Engineer: The target is the DUF167 domain-containing protein from Thiorhodospira sibirica: MNPNSTATAATPLPPFLVSRDAQMLLYIRVQPRASRDKIAGRFGERLKICITAPPVDGAANEHLLCFIARHCKVARRDVALLQGNSSRDKTIALPVTADFSALLAFA

The starting antibody Fv, with its heavy chain (HC) and light chain (LC) each numbered sequentially: VH: QVQLQQWGAGLLKPSETLSLTCAVYGVSITRSSQYWIRQPPGKGLEWIGEILSNGVTLYNPSLKSRVTISVDTSKNQFSLKLSSVTAADTAVYYCARSLGVKTPSGTIALDIWGQGTMVTVSS VL: DIQMTQSPSSLSASVGDRVTITCRASQSIGIRLNWYQQKPGKAPKLLIYAASRLQSGVPSRFSGSGSGTDFTLTISSLQPEDFATYYCQQTNQIETTFGQGTKLEIK

Structure prediction before any mutation:
Amino acid sequence: MNPNSTATAATPLPPFLVSRDAQMLLYIRVQPRASRDKIAGRFGERLKICITAPPVDGAANEHLLCFIARHCKVARRDVALLQGNSSRDKTIALPVTADFSALLAFA
Amino acid sequence: QVQLQQWGAGLLKPSETLSLTCAVYGVSITRSSQYWIRQPPGKGLEWIGEILSNGVTLYNPSLKSRVTISVDTSKNQFSLKLSSVTAADTAVYYCARSLGVKTPSGTIALDIWGQGTMVTVSS
Amino acid sequence: DIQMTQSPSSLSASVGDRVTITCRASQSIGIRLNWYQQKPGKAPKLLIYAASRLQSGVPSRFSGSGSGTDFTLTISSLQPEDFATYYCQQTNQIETTFGQGTKLEIK
């Protein structure tokens, strides 16, 4: 059993991860045009994620969602951009069955 | 089996506060999100908001200034308050809950609904 | 927000007919679409979730298909109890929205 996916009842989640039924909501701050793709750590109540893609239109969002899917070991189609289509502050939905260890390293 | 039963006053005057309660039977309210949906007579469905299992609330932006959803875990109940009502708030109000089954796709769907409460705002 | 447009607004059909109802989203929602049935004076009943997955206890004559912006609910052989109003719902955004409904009446 993945302890990160069952830890919500025993261990408080960081503010950037919120359980919502079959989803985990990920609250992030995006920095586009970075020198590399990375998870950069806490940014207030959000997790800062740097991406190399330019900051305009759906290409940057697609790049971000692919990055998140890869680090959380889920298919891209199972990652949704719930809020923040045109904002640096975004809310992402992941299945609760995802691997959250890469994100929880910054809790 | 999981059931939802709802109650509250069905006739209000303008400017009053709508107050509805929904009781959850057969499962703990802390295991999934709880929803409020409304349907004006002869019209479609509108999401009012939801309260997540950890108490976080999400509201329809068009209603956010007037709506409060809260939970009483000791009674396994959740409630809706909608302040400053007008005739436009006349509708059947439903409580609902999402699928409790964890799926690889992270599906959100409303599989269990309360019986509905008709709320009429008169002049 | 994402607008959901159903077609047709109403239709008449006979028992035994194959019926198709469509739902179009104003932007791509992947497969994050549900179908509900509602009879007069009753709460909606979930039929299909994730575009094509049949809810437990729903007869197999109901099926759903589609992805992106165009979705279809099909009833393969209409039964007397299927006369109702049908709604689609997108869950791609936190602000979930429903179609305006399709009323299916006996011919």
């Amino acid at each position: 059993m993945n302890p990160n996916s069952t830890a919500t009842a025993a261990t408080p989640l960081p503010p950037f991860l919120v359980s919502r039924d079959a989803q985990m909501l990920l609250y992030i701050r995006v920095q586009p045009r970075a020198s590399r793709d990375k998870i950069a750590g806490r940014f207030g109540e959000r997790l800062k994620i740097c991406i190399t893609a330019p900051p305009v239109d759906g290409a940057a969002n697609e790049h971000l969602l692919c990055f998140i899917a890869r680090h959380c070991k889920v298919a891209r189609r199972d990652v949704a951009l719930l809020q923040g289509n045109s904002s640096r502050d975004k809310t992402i939905a992941l299945p609760v069955t995802a691997d959250f260890s890469a994100l929880l390293a910054f809790a | 089996q999981v059931q939802l039963q709802q109650w509250g006053a069905g006739l209000l005057k303008p400017s009053e506060t709508l107050s509805l309660t929904c009781a959850v039977y057969g499962v703990s309210i802390t295991r999934s999100s709880q929803y409020w949906i409304r349907q004006p007579p002869g019209k479609g469905l509108e999401w009012i908001g939801e309260i997540l299992s950890n108490g976080v609330t999400l509201y329809n932006p068009s209603l956010k200034s007037r709506v409060t959803i809260s939970v009483d875990t000791s009674k396994n109940q959740f409630s809706l308050k909608l302040s400053s009502v007008t005739a436009a708030d006349t509708a059947v109000y439903y409580c609902a809950r999402s699928l409790g089954v964890k799926t690889p796709s992270g599906t959100i769907a409303l599989d269990i609904w309360g019986q509905g409460t008709m709320v009429t705002v008169s002049s | 927000d994402i607008q959901m447009t159903q077609s047709p607004s109403s239709l008449s059909a006979s028992v035994g007919d194959r019926v198709t109802i469509t739902c179009r989203a104003s932007q791509s929602i992947g497969i994050r679409l549900n179908w509900y049935q509602q009879k007069p004076g009753k709460a909606p009943k979930l039929l299909i979730y994730a575009a094509s997955r049949l809810q437990s206890g729903v007869p197999s004559r109901f099926s759903g298909s589609g992805s992106g912006t165009d979705f279809t609910l099909t009833i393969s052989s209409l039964q007397p109890e299927d006369f109702a109003t049908y709604y689609c719902q997108q869950t791609n955004q936190i602000e979930t929205t429903f179609g305006q409904g399709t009323k299916l009446e006996i011919k």

Analyst: All structures and binding outcomes here are computed, not measured.

Engineer: Say we put HC L52T into the binder. Is the prediction a gain, a loss or no real change in binding?

Analyst: A large predicted loss, so the starting design remains our template. HC L52, in CDR-H2, rests against target R20, while the mutant has no reliable docking arrangement. Threonine is probably too short and polar to cover arginine's aliphatic stem.

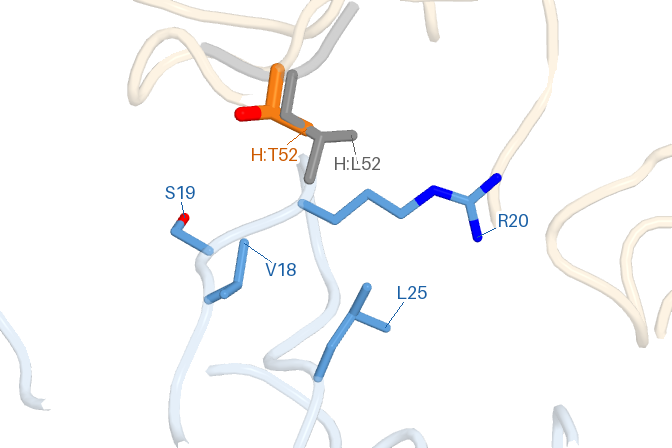
HC L52T near target R20 and L25, with the old side chain gray, the new one orange and target residues blue. The close-ups each come from a single predicted structure, whose polar contacts are dashed; the text goes by what most predictions agree on, which may be fewer bonds.

Engineer: Is the LC N92L mutant predicted to bind less well than the template?

Analyst: Yes, far less well. LC N92, in CDR-L3, only grazes target A80, L81 and L82. Leucine might seem suited to those hydrophobic neighbors, but the modelled complex becomes uncertain. Such light contacts don't explain why.

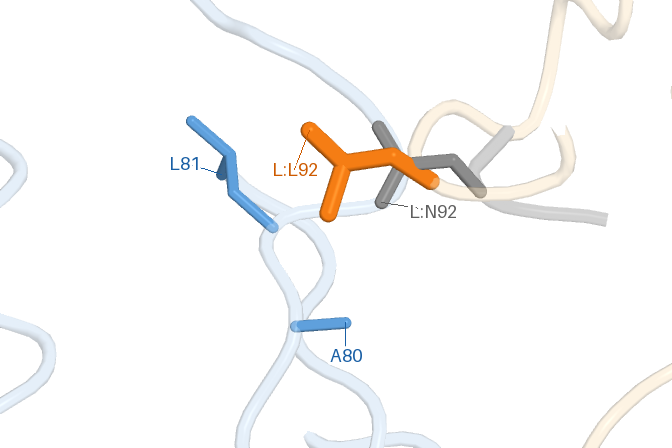
LC N92L beside target A80 and L81.

Engineer: Does HC S33R/Y35W give the target a stronger predicted partner?

Analyst: No, a much weaker one, with no dependable placement. In CDR-H1, HC S33 hydrogen-bonds to target D21 through both backbone and side chain, and HC Y35 brushes target R20 and D21. Two larger residues may crowd this spot, even though arginine complements aspartate's charge.

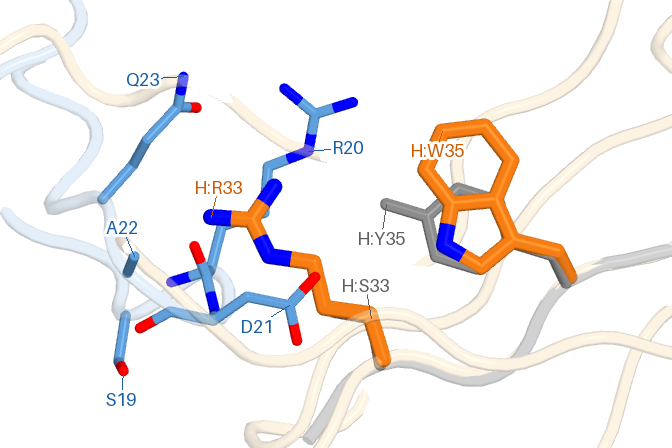
HC S33R/Y35W laid onto the template's pose, near target R20 and D21.

Engineer: True or false: HC K102L/LC N92L would boost predicted affinity.

Analyst: False; it falls sharply, and the docking is uncertain. HC K102, in CDR-H3, has no lasting target contact to lose. LC N92L is very costly by itself, so this says little about HC K102L.

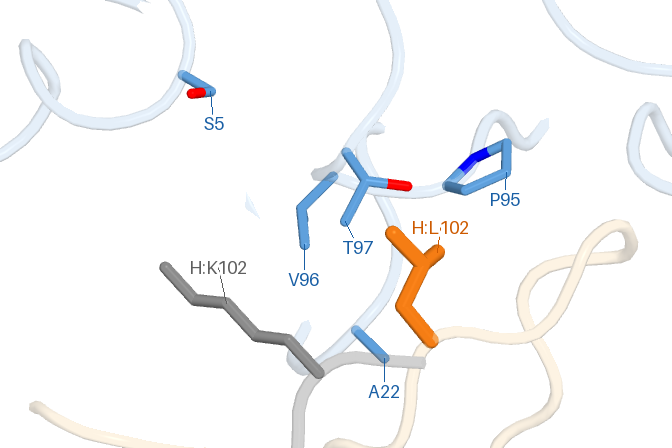
HC K102L laid onto the template's pose, near target A22 and P95.

Engineer: Identify the impact of HC L99E/LC Q93T on predicted binding strength.

Analyst: It decreases greatly, with no convincing bound arrangement. HC L99, in CDR-H3, lies at the edge of target D21, and LC Q93, in CDR-L3, skims target L82. Glutamate could repel the aspartate, but the two changes can't be separated.

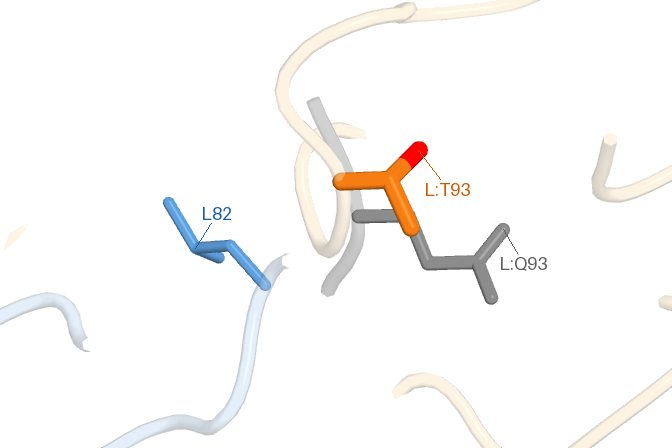
LC Q93T beside target L82.

Engineer: Say we introduce HC S98R/LC Q93F. Gain, loss or no real change?

Analyst: A large predicted loss, again without a clear binding mode. HC S98, in CDR-H3, hydrogen-bonds to target D21, and arginine may be too long to replace it. Phenylalanine, in place of LC Q93's slight contact with target L82, could also contribute.

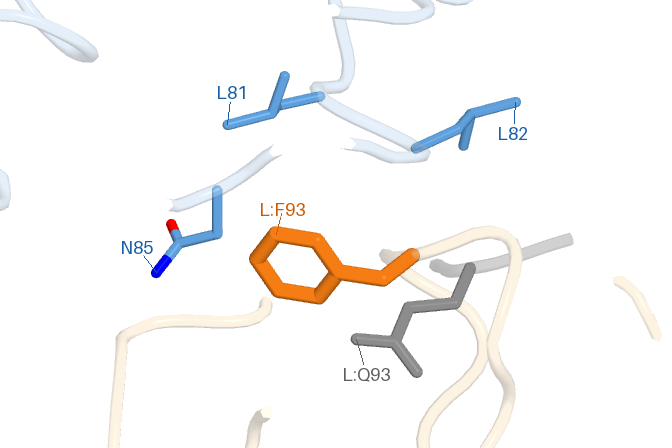
LC Q93F near target L81, L82 and N85.

Engineer: Does the HC S105R mutant bind less well than the template?

Analyst: No, it is predicted to bind about as well, and we keep the template. HC S105, in CDR-H3, lightly touches target D78 and P95. Arginine forms a salt bridge with D78 but also lies against the positively charged target R77. Attraction and repulsion plausibly cancel on this helix.

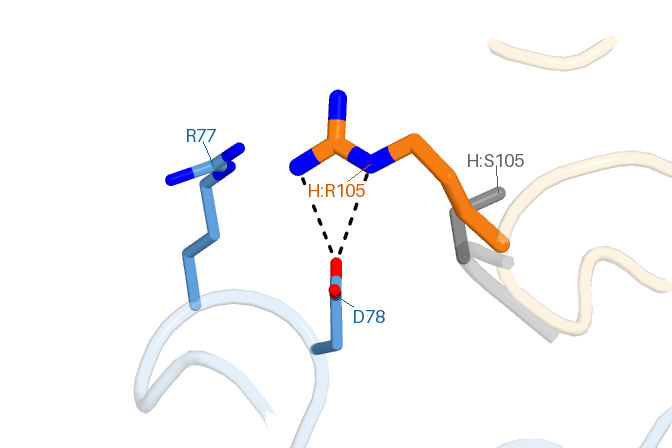
HC S105R beside target R77 and D78.

Engineer: Can you check whether HC P104S/LC Q93N makes a stronger partner?

Analyst: A far weaker one is predicted, with no settled placement. HC P104 only brushes target D78, P95 and T97, as LC Q93 does target L82. Losing proline might loosen CDR-H3, though the contacts leave the cause open.

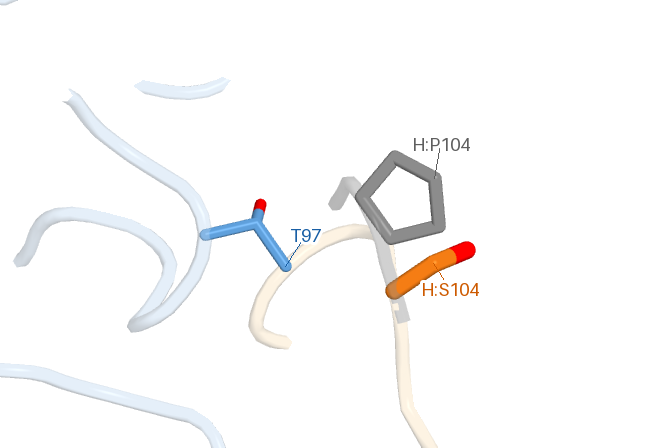
HC P104S near target T97.

Engineer: True or false: LC I94L would raise affinity.

Analyst: True, predicted affinity rises greatly, and this mutant becomes the template. LC I94, in CDR-L3, sits against target L82 and Q83. Leucine keeps the Q83 contact and adds a hydrogen bond between its backbone and that of L82. Moving the branch away from the backbone may let the loop settle against this target strand.

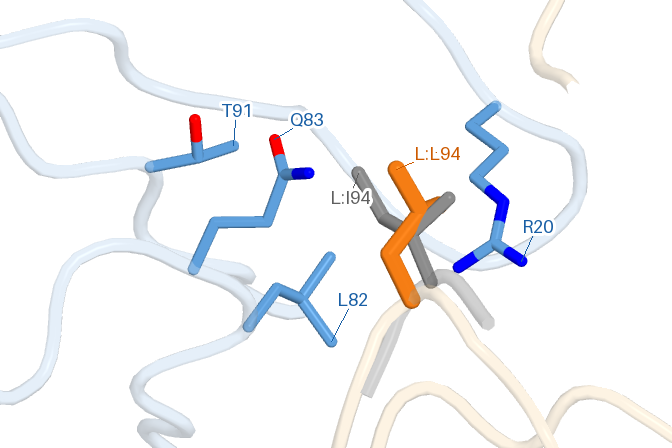
LC I94L among target R20, L82 and Q83.

Engineer: What is the impact of HC G106F/LC L94T on binding strength?

Analyst: A steep predicted decrease, and the complex is no longer well defined. HC G106, in CDR-H3, makes a backbone hydrogen bond to target Q23, where a phenyl ring may not fit. Threonine at LC 94 restores branching next to the backbone and offers target Q83 less hydrophobic surface. Either could be responsible.

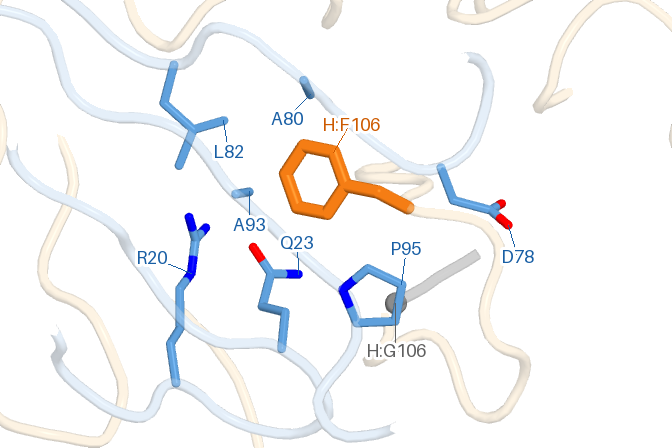
HC G106F near target Q23, D78 and P95.

Engineer: Say we make LC Q93R. Gain, loss or no real change?

Analyst: A predicted loss, so it is left out. Glutamine only skims target L81 and L82, whereas arginine hydrogen-bonds to the L81 backbone. That added bond doesn't explain the decline, though bringing a charge beside hydrophobic residues may carry a cost.

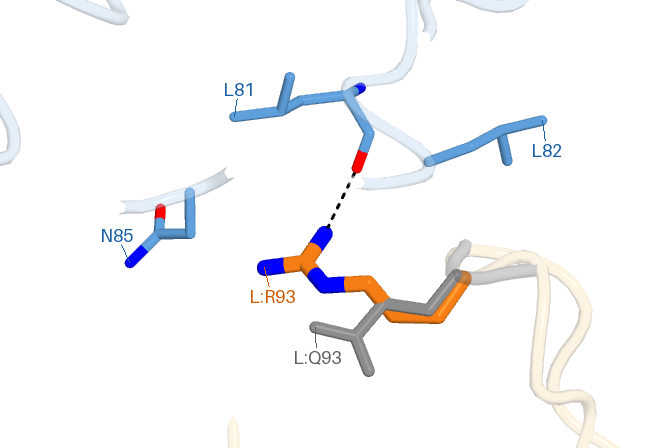
LC Q93R near target L81, L82 and N85.

Engineer: Does the HC S32N/Y35Q mutant bind less well than the template?

Analyst: Yes, far less well in the prediction, with no trustworthy docking. Both CDR-H1 residues lightly touch target D21, and HC Y35 also reaches target R20. The tyrosine may help shape the site, but neither change is isolated.

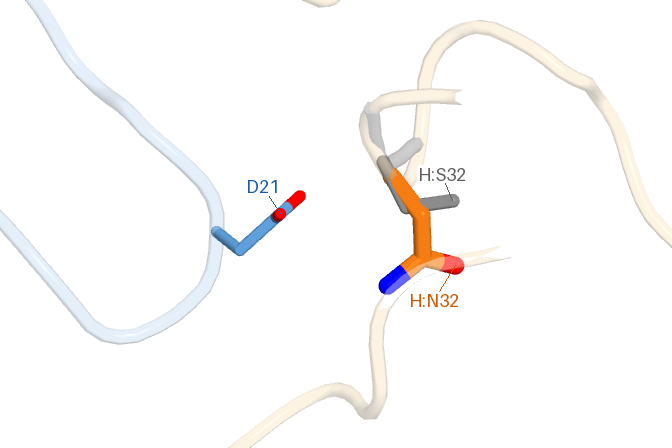
HC S32N laid onto the template's pose, beside target D21.

Engineer: Would HC S33T/T107L give the target a stronger partner?

Analyst: No, a much weaker predicted one. Threonine at HC 33 keeps serine's hydrogen bonds to target D21. Leucine at HC 107, in CDR-H3, loses a faint contact with target A22, while LC L94 gains packing against target L82. These small shifts don't account for so large a drop.

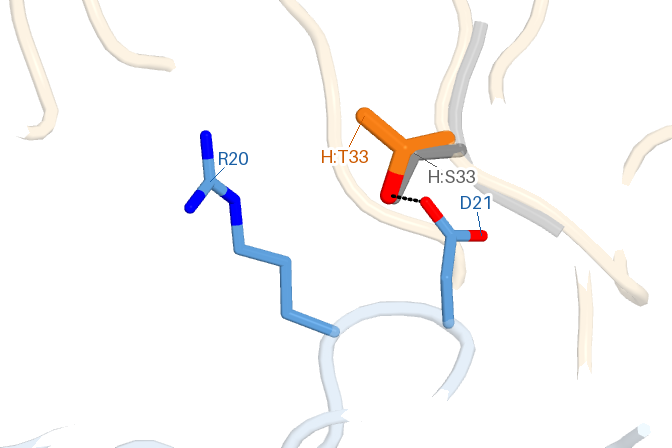
HC S33T beside target R20 and D21.

Engineer: True or false: HC S32V/G106N would boost affinity.

Analyst: True, predicted affinity goes up, and both changes enter the template. Valine at HC 32 just grazes target D21, as serine does. Asparagine at HC 106 keeps glycine's backbone bond to target Q23, adds hydrogen bonds to Q23 and the target D78 backbone, and nestles against target A22, Q23 and P95. A compact amide seems to suit these polar partners, although the gain belongs to the pair.

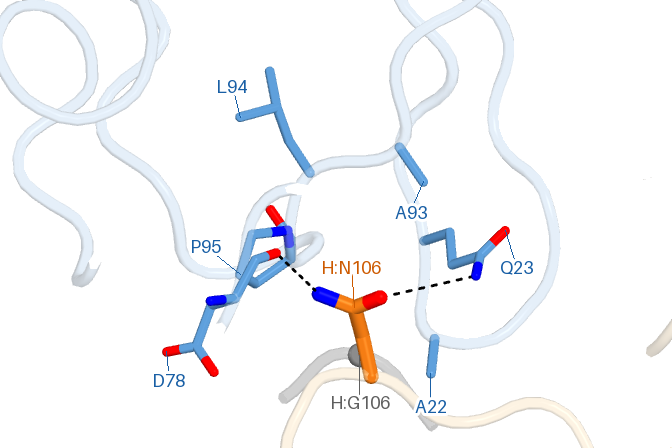
HC G106N among target A22, Q23, D78 and P95.

Engineer: Identify the impact of HC L58F/LC Q93R on binding strength.

Analyst: Predicted strength increases, and the template takes both. HC L58, in CDR-H2, only brushes target R20, L25 and Y27, while phenylalanine packs against L25. LC R93 again bonds to the target L81 backbone and now also leans on L82. Meanwhile, HC S105 loses a hydrogen bond to target D78, and HC N106 loses its packing with target A22 and P95. Since LC Q93R alone hurts the earlier template, the ring's hydrophobic contact may drive the gain, but HC L58F never appears alone.

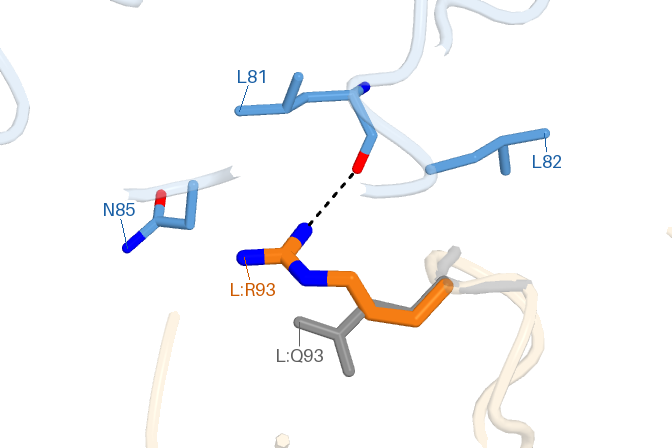
LC Q93R beside target L81, L82 and N85.

Engineer: Say we engineer in HC S33R/LC L94P. Gain, loss or no real change?

Analyst: A large predicted loss, with no credible bound arrangement, so the template stands. Arginine again replaces the small serine that bonds to target D21. LC L94 contacts target R20, L82 and Q83 and pairs with the L82 backbone, and proline lacks both its reach and its backbone NH. Both changes are plausible causes.

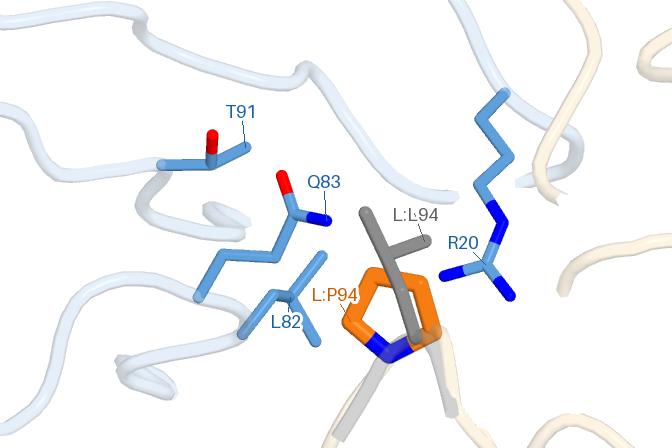
LC L94P laid onto the template's pose, near target R20, L82 and Q83.

Engineer: Which design comes out best overall?

Analyst: The one with HC S32V/L58F/G106N and LC Q93R/I94L. It is predicted to bind far better than the starting design, with a confidently modelled interface: VH: QVQLQQWGAGLLKPSETLSLTCAVYGVSITRVSQYWIRQPPGKGLEWIGEILSNGVTFYNPSLKSRVTISVDTSKNQFSLKLSSVTAADTAVYYCARSLGVKTPSNTIALDIWGQGTMVTVSS VL: DIQMTQSPSSLSASVGDRVTITCRASQSIGIRLNWYQQKPGKAPKLLIYAASRLQSGVPSRFSGSGSGTDFTLTISSLQPEDFATYYCQQTNRLETTFGQGTKLEIK

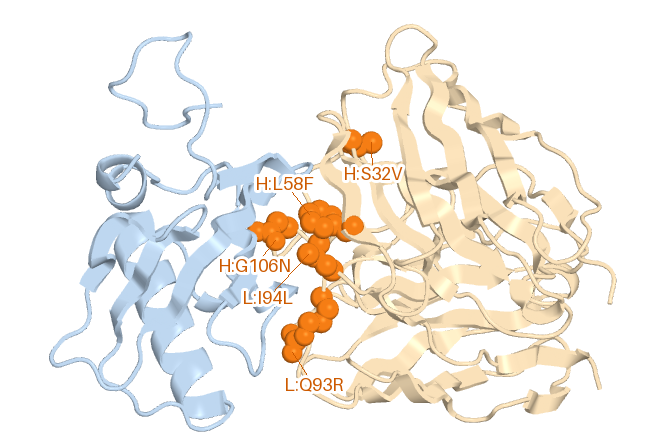
The final complex, with the target pale blue, the binder pale orange and side chains that differ from the start as orange spheres.

Engineer: So what does this target want from a binder?

Analyst: The predictions favor a close fit around target R20, D21 and Q23. R20 takes a salt bridge from HC E50, a hydrogen bond from HC Y35 and hydrophobic cover from HC L52. D21 is held by small hydroxyl side chains at HC 33 and 98. HC I108 lies across D21 and Q23, and an amide at HC 106 links Q23 to the target D78 backbone. An aromatic ring at HC 58 suits target L25.

On the light chain, they favor leucine at LC 94, the clearest single gain, paired with the target L82 backbone. LC R32 engages target R77 and A80, while arginine at LC 93 appears to depend on its context.

They disfavor threonine at HC 52 and leucine at LC 92. With less certainty, since these come in pairs, they also argue against arginine at HC 33 or 98, replacing HC Y35, phenylalanine at HC 106, and threonine or proline at LC 94. A salt bridge to target D78 from HC 105 brings no predicted benefit, probably because target R77 sits next to it.